# Tuning a Nanobody Against a DinB Family Protein

The target is a DinB family protein from unclassified Shewanella; the sequence shown may be one domain of it.

Target sequence: MLTHYISTIDQGVAFLARLKEHEYCQLADGIPSSIGSHTRHILDHFISLQTSLDTGVVDYEVRQRGALLETSLTEALSQFAEVRRWILGLNAMTITKIVRVNADIGIHESHIIQVDSTLSRELMFACSHAIHHYSTLKTIYQLMGGVTSAEFGLAPSTASFNRNQCAH

Starting nanobody, the binder: QVQLVESGGGLVQAGGSLRLSCAASGSILSIIEMGWYRQAPGKQREVVATSYSETNLDYADSVKGRFTISRDNDKNTVDLQMNNLKPEDTADYYCRAVGYDRNDELKFYWGQGTQVTVSS

Predicted structure:
Amino acid sequence: MLTHYISTIDQGVAFLARLKEHEYCQLADGIPSSIGSHTRHILDHFISLQTSLDTGVVDYEVRQRGALLETSLTEALSQFAEVRRWILGLNAMTITKIVRVNADIGIHESHIIQVDSTLSRELMFACSHAIHHYSTLKTIYQLMGGVTSAEFGLAPSTASFNRNQCAH
Amino acid sequence: QVQLVESGGGLVQAGGSLRLSCAASGSILSIIEMGWYRQAPGKQREVVATSYSETNLDYADSVKGRFTISRDNDKNTVDLQMNNLKPEDTADYYCRAVGYDRNDELKFYWGQGTQVTVSS
């Protein structure tokens, strides 16, 4: 289980490791957000999980408004490595802990709810959320003339379907 | 303590082929990516091809259909088959690896480079 989450982290790291420094903050035509903005979003979710070990609360509405994660490729890679080490250190007792999740569900105005979950369930969600952002990173980078692997940003079930088609 | 050793460079006529090889040695515990970069005289270093796995491969547009990257995880090697070479492919070619050391710290490793010269 955790090995697959580590693979999700490593896909993001490998993508970021190929960027030139200026590409991290660069805006592609027609896309109002940078690779850095999406990367900070991914990391905020994982940092919320780390914080929940002390607080019992996963708060996806808490944002790091620090410019470093959005503007420093080096800082983003360092944070991914720290998240990776954290996941490697998790054990069965920790991942089954009950947590309370704060999330905004309002489309037209803010509406915060709290729901019960487990750290294991939220780790699965954070990885799925990261993969969704990887799809956007792929698009941004391709618009800038970059090249990515065909599997980067694909949901695991979609990637499995595509491999099955190629086997025929 | 990780070393990347390139081989296979040389002089070749346009339309010819070369195969570059890179072997990683030393205490590499977890390599997540290997690839090839090149630097022509007076230009910045650029990506040529990368391998995230034996099947997850990327290529620069300028080399698609001509170059093939292959990775052997058992030997920690990455090869670049370069076909239909053009004078524009003349450069120093560098192997790169991205991985984690025994402290789970992200590390970048570069080879010394191998010269490829494509004559008209």

Structures and outcomes alike are computed, not measured: each change in binding reflects how a structure prediction model rated that variant's interface. Residues are numbered straight along each chain.

## CDR3 beside A17

Trial 1 made the mutation R96L in the binder's CDR3. The R96L variant's predicted affinity probably sank below that of the best design so far, which was still the starting nanobody. In that design, the side chain of R96 formed a hydrogen bond to the backbone of the target's A17. The model could not place L96 reliably, so no replacement contact can be described. A likely reason for the drop is that leucine's side chain is apolar and cannot form a hydrogen bond. R96 stayed.

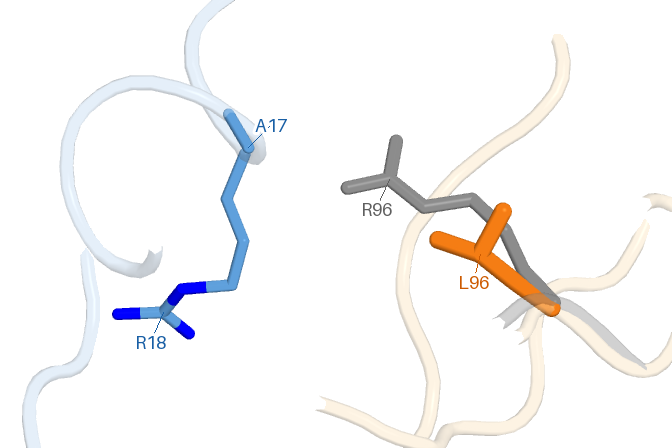
R96L laid onto the earlier design's pose, with the old side chain in gray, the new one in orange and the target's A17 and R18 in blue. Dashes in these pictures mark polar contacts in a single prediction; the description keeps to bonds found in a majority of the models.

Trial 2 made the mutation R96F at the same CDR3 position. Against the best design so far, the R96F variant was predicted to lose on affinity. The contact at stake was the same one, from the arginine side chain to the backbone of the target's A17. The model gave F96 no dependable position either. Phenylalanine is bulkier than leucine and aromatic, but its side chain also lacks any hydrogen-bonding group, which may be why extra size did not make up for the arginine. The starting design was kept.

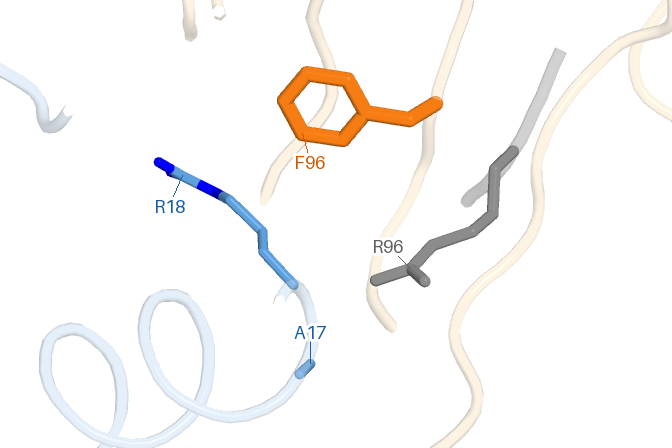
R96F in close-up, with the target's A17 and R18.

## CDR2 and CDR1 along the D10 to A14 helix

Trial 3 made the mutation Y52F in CDR2, which removes one hydroxyl group and keeps the aromatic ring. With Y52F, the binder likely ranked above the best design so far. Y52 had packed against the target's A14; F52 packed against D10, Q11 and A14 of the same helix. Elsewhere, the binder's V47 gained packing on the target's V147, while the binder's I32 no longer packed on A14. One reading is that an aromatic ring suits this surface and that the hydroxyl was not needed there. Y52F was carried forward.

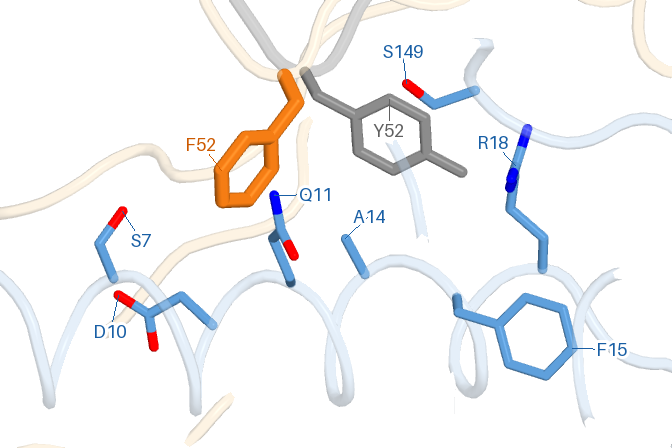
Y52F in close-up, with the target's S7, D10, Q11, A14, F15, R18 and S149.

Trial 4 made the mutation I32V in CDR1, trimming an apolar side chain by one carbon. As a binder against the target, the I32V variant was predicted to be no real change from the best design so far. I32 had packed on the target's D10 and V13, and V32 packed on D10 and A14 instead. The two side chains are both branched, apolar and close in size, which probably explains why the swap made so little difference. I32 remained in the design.

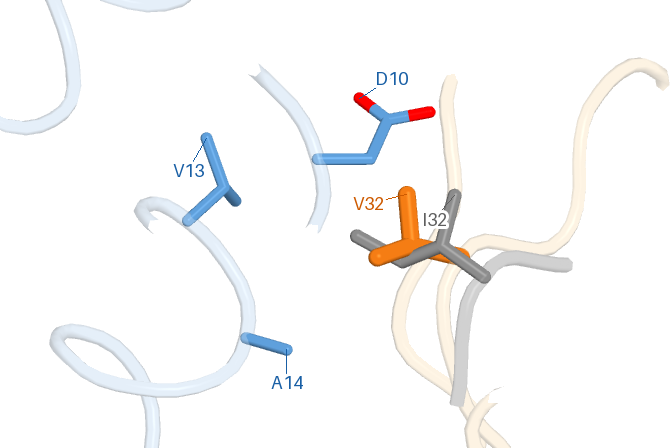
I32V in close-up, with the target's D10, V13 and A14.

## The CDR2 loop near S149

Trial 5 made the mutation L57P in CDR2. The L57P variant's predicted affinity probably rose above that of the best design so far. Very little happened at the interface itself. L57 had only grazed the target's S149, and P57 made no lasting contact with the target at all. The contacts therefore do not explain the gain. Proline does restrict the backbone more than leucine, but nothing in the modelled contacts shows that this was the cause. L57P was carried forward, alongside Y52F.

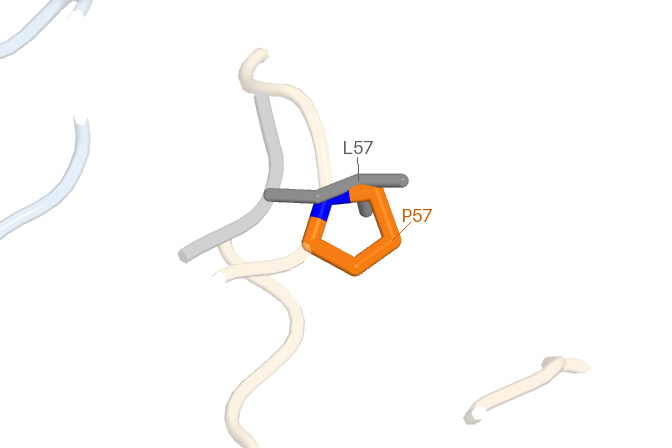
L57P in close-up, where no target residue is close enough to be drawn.

Trial 6 made the mutation T55R, also in CDR2, exchanging a small polar side chain for a long, positively charged one. Against the best design so far, the T55R variant was predicted to tie on affinity. T55 had made only marginal contact with the target's S149 and E151. R55 kept a marginal contact with E151 and lost the one with S149. Arginine and glutamate carry opposite charges, yet no salt bridge appeared between them, which may be why the added charge brought no predicted benefit. T55 stayed.

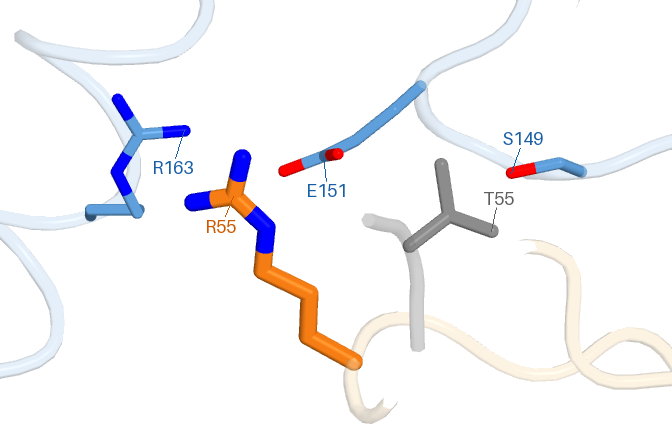
T55R in close-up, with the target's S149, E151 and R163.

## CDR3 and CDR2 across the helices

Trial 7 made the mutation F108D in CDR3, replacing a large aromatic side chain with a small, negatively charged one. With F108D, the binder likely ranked below the best design so far. F108 had packed on the target's A17 and L77, whereas D108 was left with only a slight contact with A17. Two polar links elsewhere in CDR3 also disappeared: the hydrogen bond from the binder's Y100 to the target's D10, and the salt bridge from the binder's D104 to the target's R84. A charged side chain is probably a poor partner for apolar A17 and L77. F108 was kept.

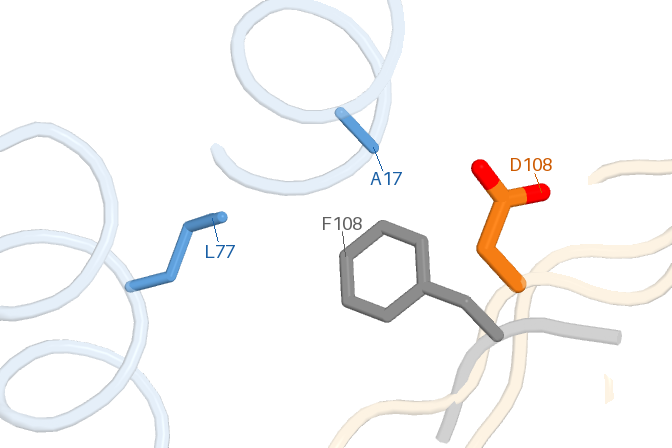
F108D in close-up, with the target's A17 and L77.

Trial 8 made the mutation F52Y in CDR2, putting back the hydroxyl that Y52F had removed, now in a binder that also carried P57. As a binder against the target, the F52Y variant was predicted to bring no real change from the best design so far. F52 had packed on the target's A14. Y52 packed on D10, Q11 and A14, and its side chain formed hydrogen bonds to the backbone of S7 and Q11. These additions looked favorable but brought no predicted gain, perhaps because they were offset by the cost of placing a polar group there. F52 stayed.

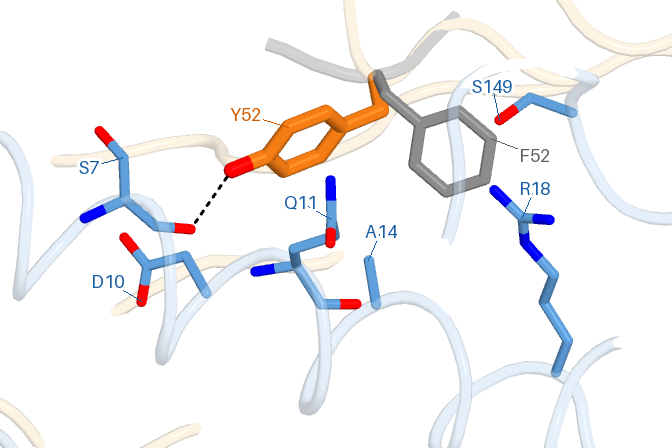
F52Y in close-up, with the target's S7, D10, Q11, A14, R18 and S149.

Trial 9 made the mutation T55K in CDR2, a second positively charged side chain at this position. The T55K variant's predicted affinity probably stayed level with that of the best design so far. T55's marginal contacts with the target's S149 and E151 were gone, and K55 settled on no target residue. Losing contacts that were so weak to begin with probably cost little, which also fits the result for T55R. T55 was retained.

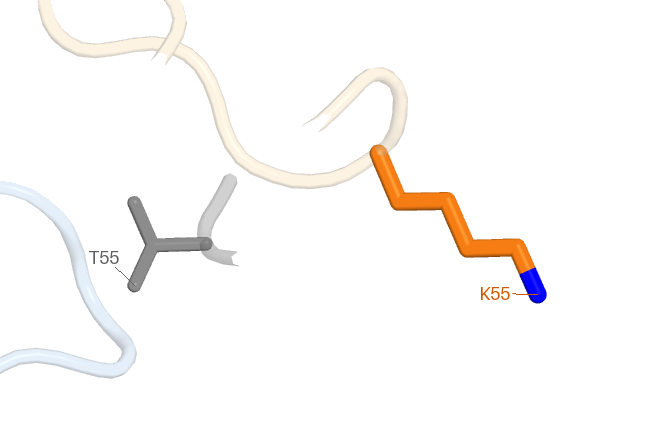
T55K in close-up, with the old binder laid onto the new pose and no target residue close enough to be drawn.

Trial 10 made the mutation F52I in CDR2, which keeps the side chain apolar but removes the aromatic ring. Against the best design so far, the F52I variant was predicted to lose on affinity by a wide margin. I52 still packed on the target's A14 and added Q11. Elsewhere, the binder's D58 gained a hydrogen bond to the target's S149, and the binder's Y100 gained packing on A81. However, Y100 lost its hydrogen bond to D10, and the binder's D104 lost its salt bridge with R84. Since phenylalanine and tyrosine both did well here, the missing aromatic ring is the likeliest reason. F52 stayed.

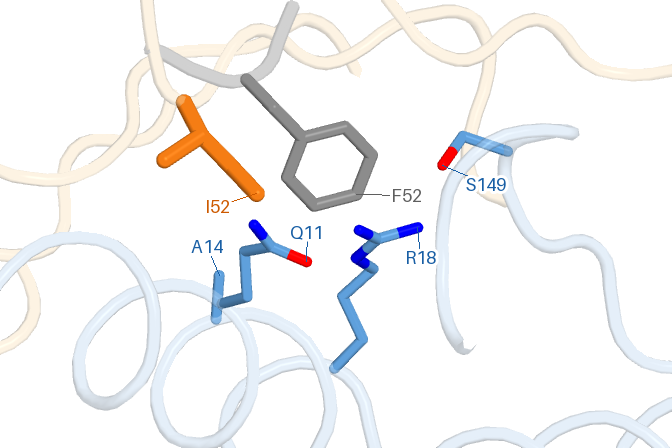
F52I in close-up, with the target's Q11, A14, R18 and S149.

Trial 11 made the mutation L106F in CDR3, exchanging a medium-sized apolar side chain for a larger aromatic one. With L106F, the binder likely ranked below the best design so far. L106 had packed on the target's V13 and L77; F106 kept both contacts and added A17. More packing partners did not mean a better prediction. The larger ring may fit less comfortably in this space, though the contacts alone do not prove it. L106 was kept.

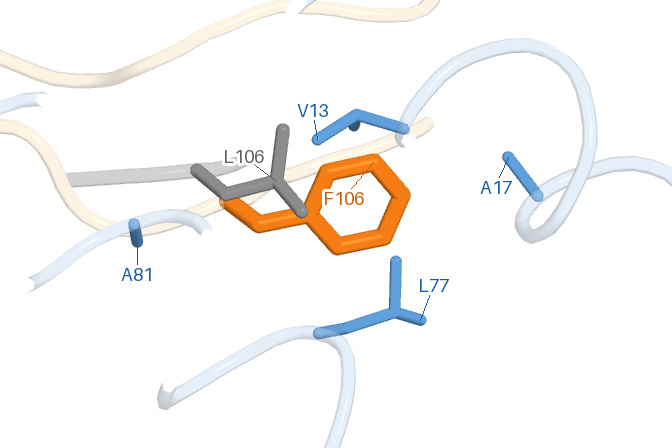
L106F in close-up, with the target's V13, A17, L77 and A81.

## CDR2 at T148 and S149

Trial 12 made the mutation D58A in CDR2, replacing a negatively charged side chain with a small apolar one. As a binder against the target, the D58A variant was predicted to be a large improvement on the best design so far. D58 had packed on the target's T148 and S149, and its side chain had formed a hydrogen bond to the backbone of S149. A58 kept the packing and lost that bond, while the neighboring N56 of the binder gained a hydrogen bond to S149. One plausible reading is that holding a charge at this contact cost more than its hydrogen bond returned. D58A was carried forward, joining Y52F and L57P.

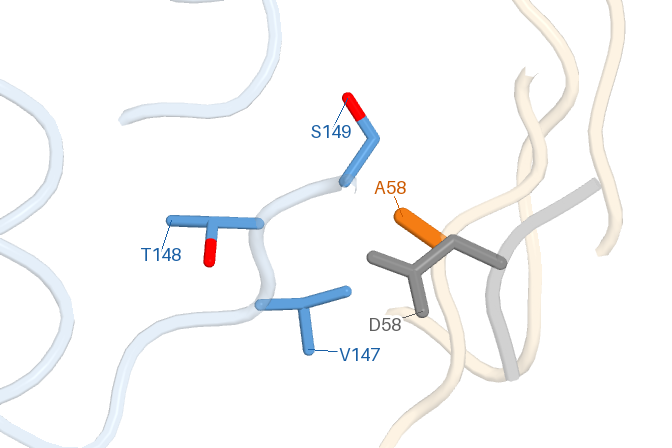
D58A in close-up, with the target's V147, T148 and S149.

## CDR1 and CDR3 on the helices

Trial 13 made the mutation I32F in CDR1, a change to a larger, aromatic side chain. The I32F variant's predicted affinity probably sank far below that of the best design so far. F32 kept I32's packing on the target's D10 and V13 and added A14, and the binder's T50 gained a hydrogen bond to R18. Against that, the binder's V98 no longer packed on A17. The extra bulk may have disturbed the surrounding fit, since the direct contacts at position 32 had, if anything, increased. I32 stayed.

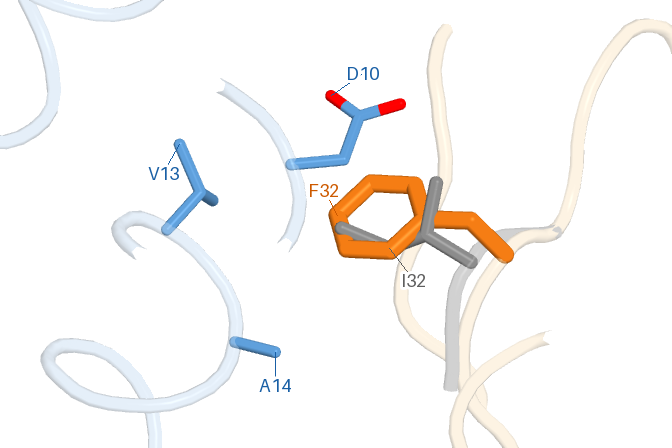
I32F in close-up, with the target's D10, V13 and A14.

Trial 14 made the mutation I32V in CDR1, tried this time in a binder that also carried P57 and A58. Against the best design so far, the I32V variant was predicted to tie on affinity. I32 had packed on the target's D10 and V13, and V32 kept only D10. The slightly smaller apolar side chain was probably still close enough in character to serve. I32 was retained.

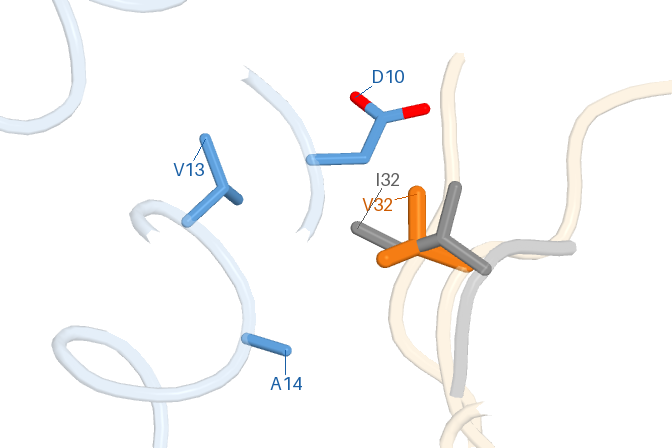
I32V in close-up, with the target's D10, V13 and A14.

Trial 15 made the mutation D104L in CDR3, replacing a negatively charged side chain with an apolar one. With D104L, the binder likely ranked alongside the best design so far. D104 had formed a salt bridge with the target's R84, and leucine cannot. The packing on R85 remained, as did the hydrogen bond to R85, which comes from the binder's own backbone. Those surviving contacts may be why losing the charge pair made no clear difference. D104 stayed.

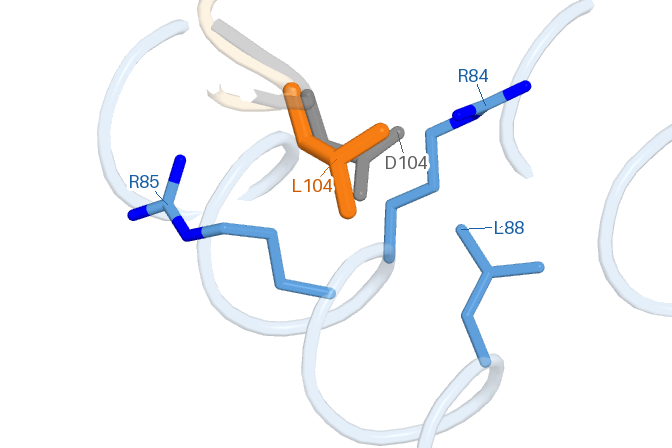
D104L in close-up, with the target's R84, R85 and L88.

Trial 16 made the mutation E33D in CDR1, which shortens the side chain by one carbon and keeps its negative charge. As a binder against the target, the E33D variant was predicted to be no real change from the best design so far. Both E33 and D33 packed on the target's A14 and formed a salt bridge with R18, and the binder's T50 gained a hydrogen bond to R18. The preserved charge probably accounts for the similar result. E33 was kept.

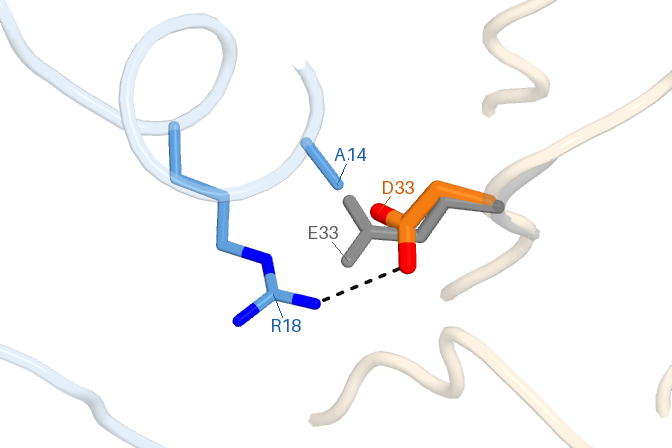
E33D in close-up, with the target's A14 and R18.

The best design overall was therefore the one reached in trial 12, carrying Y52F, L57P and D58A. It was predicted to bind far better than the starting nanobody.

Final nanobody: QVQLVESGGGLVQAGGSLRLSCAASGSILSIIEMGWYRQAPGKQREVVATSFSETNPAYADSVKGRFTISRDNDKNTVDLQMNNLKPEDTADYYCRAVGYDRNDELKFYWGQGTQVTVSS

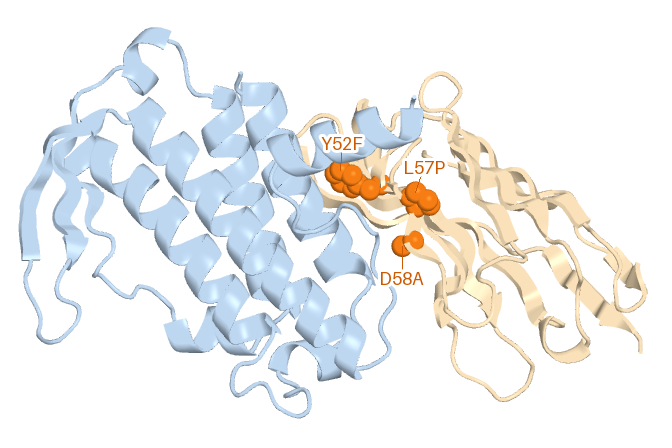
The whole final complex, with the target in pale blue, the binder in pale orange and the side chains that differ from the start as orange spheres.

## What this target wants from a binder

The predictions favor a binder that lays apolar and aromatic side chains along the target's helix from D10 to A17, with well-chosen polar contacts around it. At position 52, they favor an aromatic ring against A14: phenylalanine and tyrosine both served, with phenylalanine ahead in one of two comparisons, while isoleucine fell far behind. At position 32, a branched apolar side chain of modest size suits D10 and V13. Valine matched isoleucine twice, and phenylalanine was much worse.

In CDR3, the predictions favor leucine at 106 over phenylalanine, and phenylalanine at 108 over aspartate. They also favor arginine at 96, whose side chain reaches the backbone of A17, over two apolar replacements. At 33, a negative charge facing R18 is a sensible choice, and either acid will do; no uncharged side chain was tried there. The charge at 104 looks dispensable on its own, since leucine tied with aspartate.

Near T148 and S149, the clearest lesson is at position 58, where small, uncharged alanine was strongly favored over aspartate. Proline at 57 was also favored, for reasons the contacts do not reveal. Position 55 offers little leverage, as neither arginine nor lysine changed the prediction.

What to avoid, then, is a charge in place of F108, a large ring at 32 or 106, and the loss of the ring at 52. Counting contacts is not a safe guide either: several variants gained contacts and were still predicted to bind no better, or worse.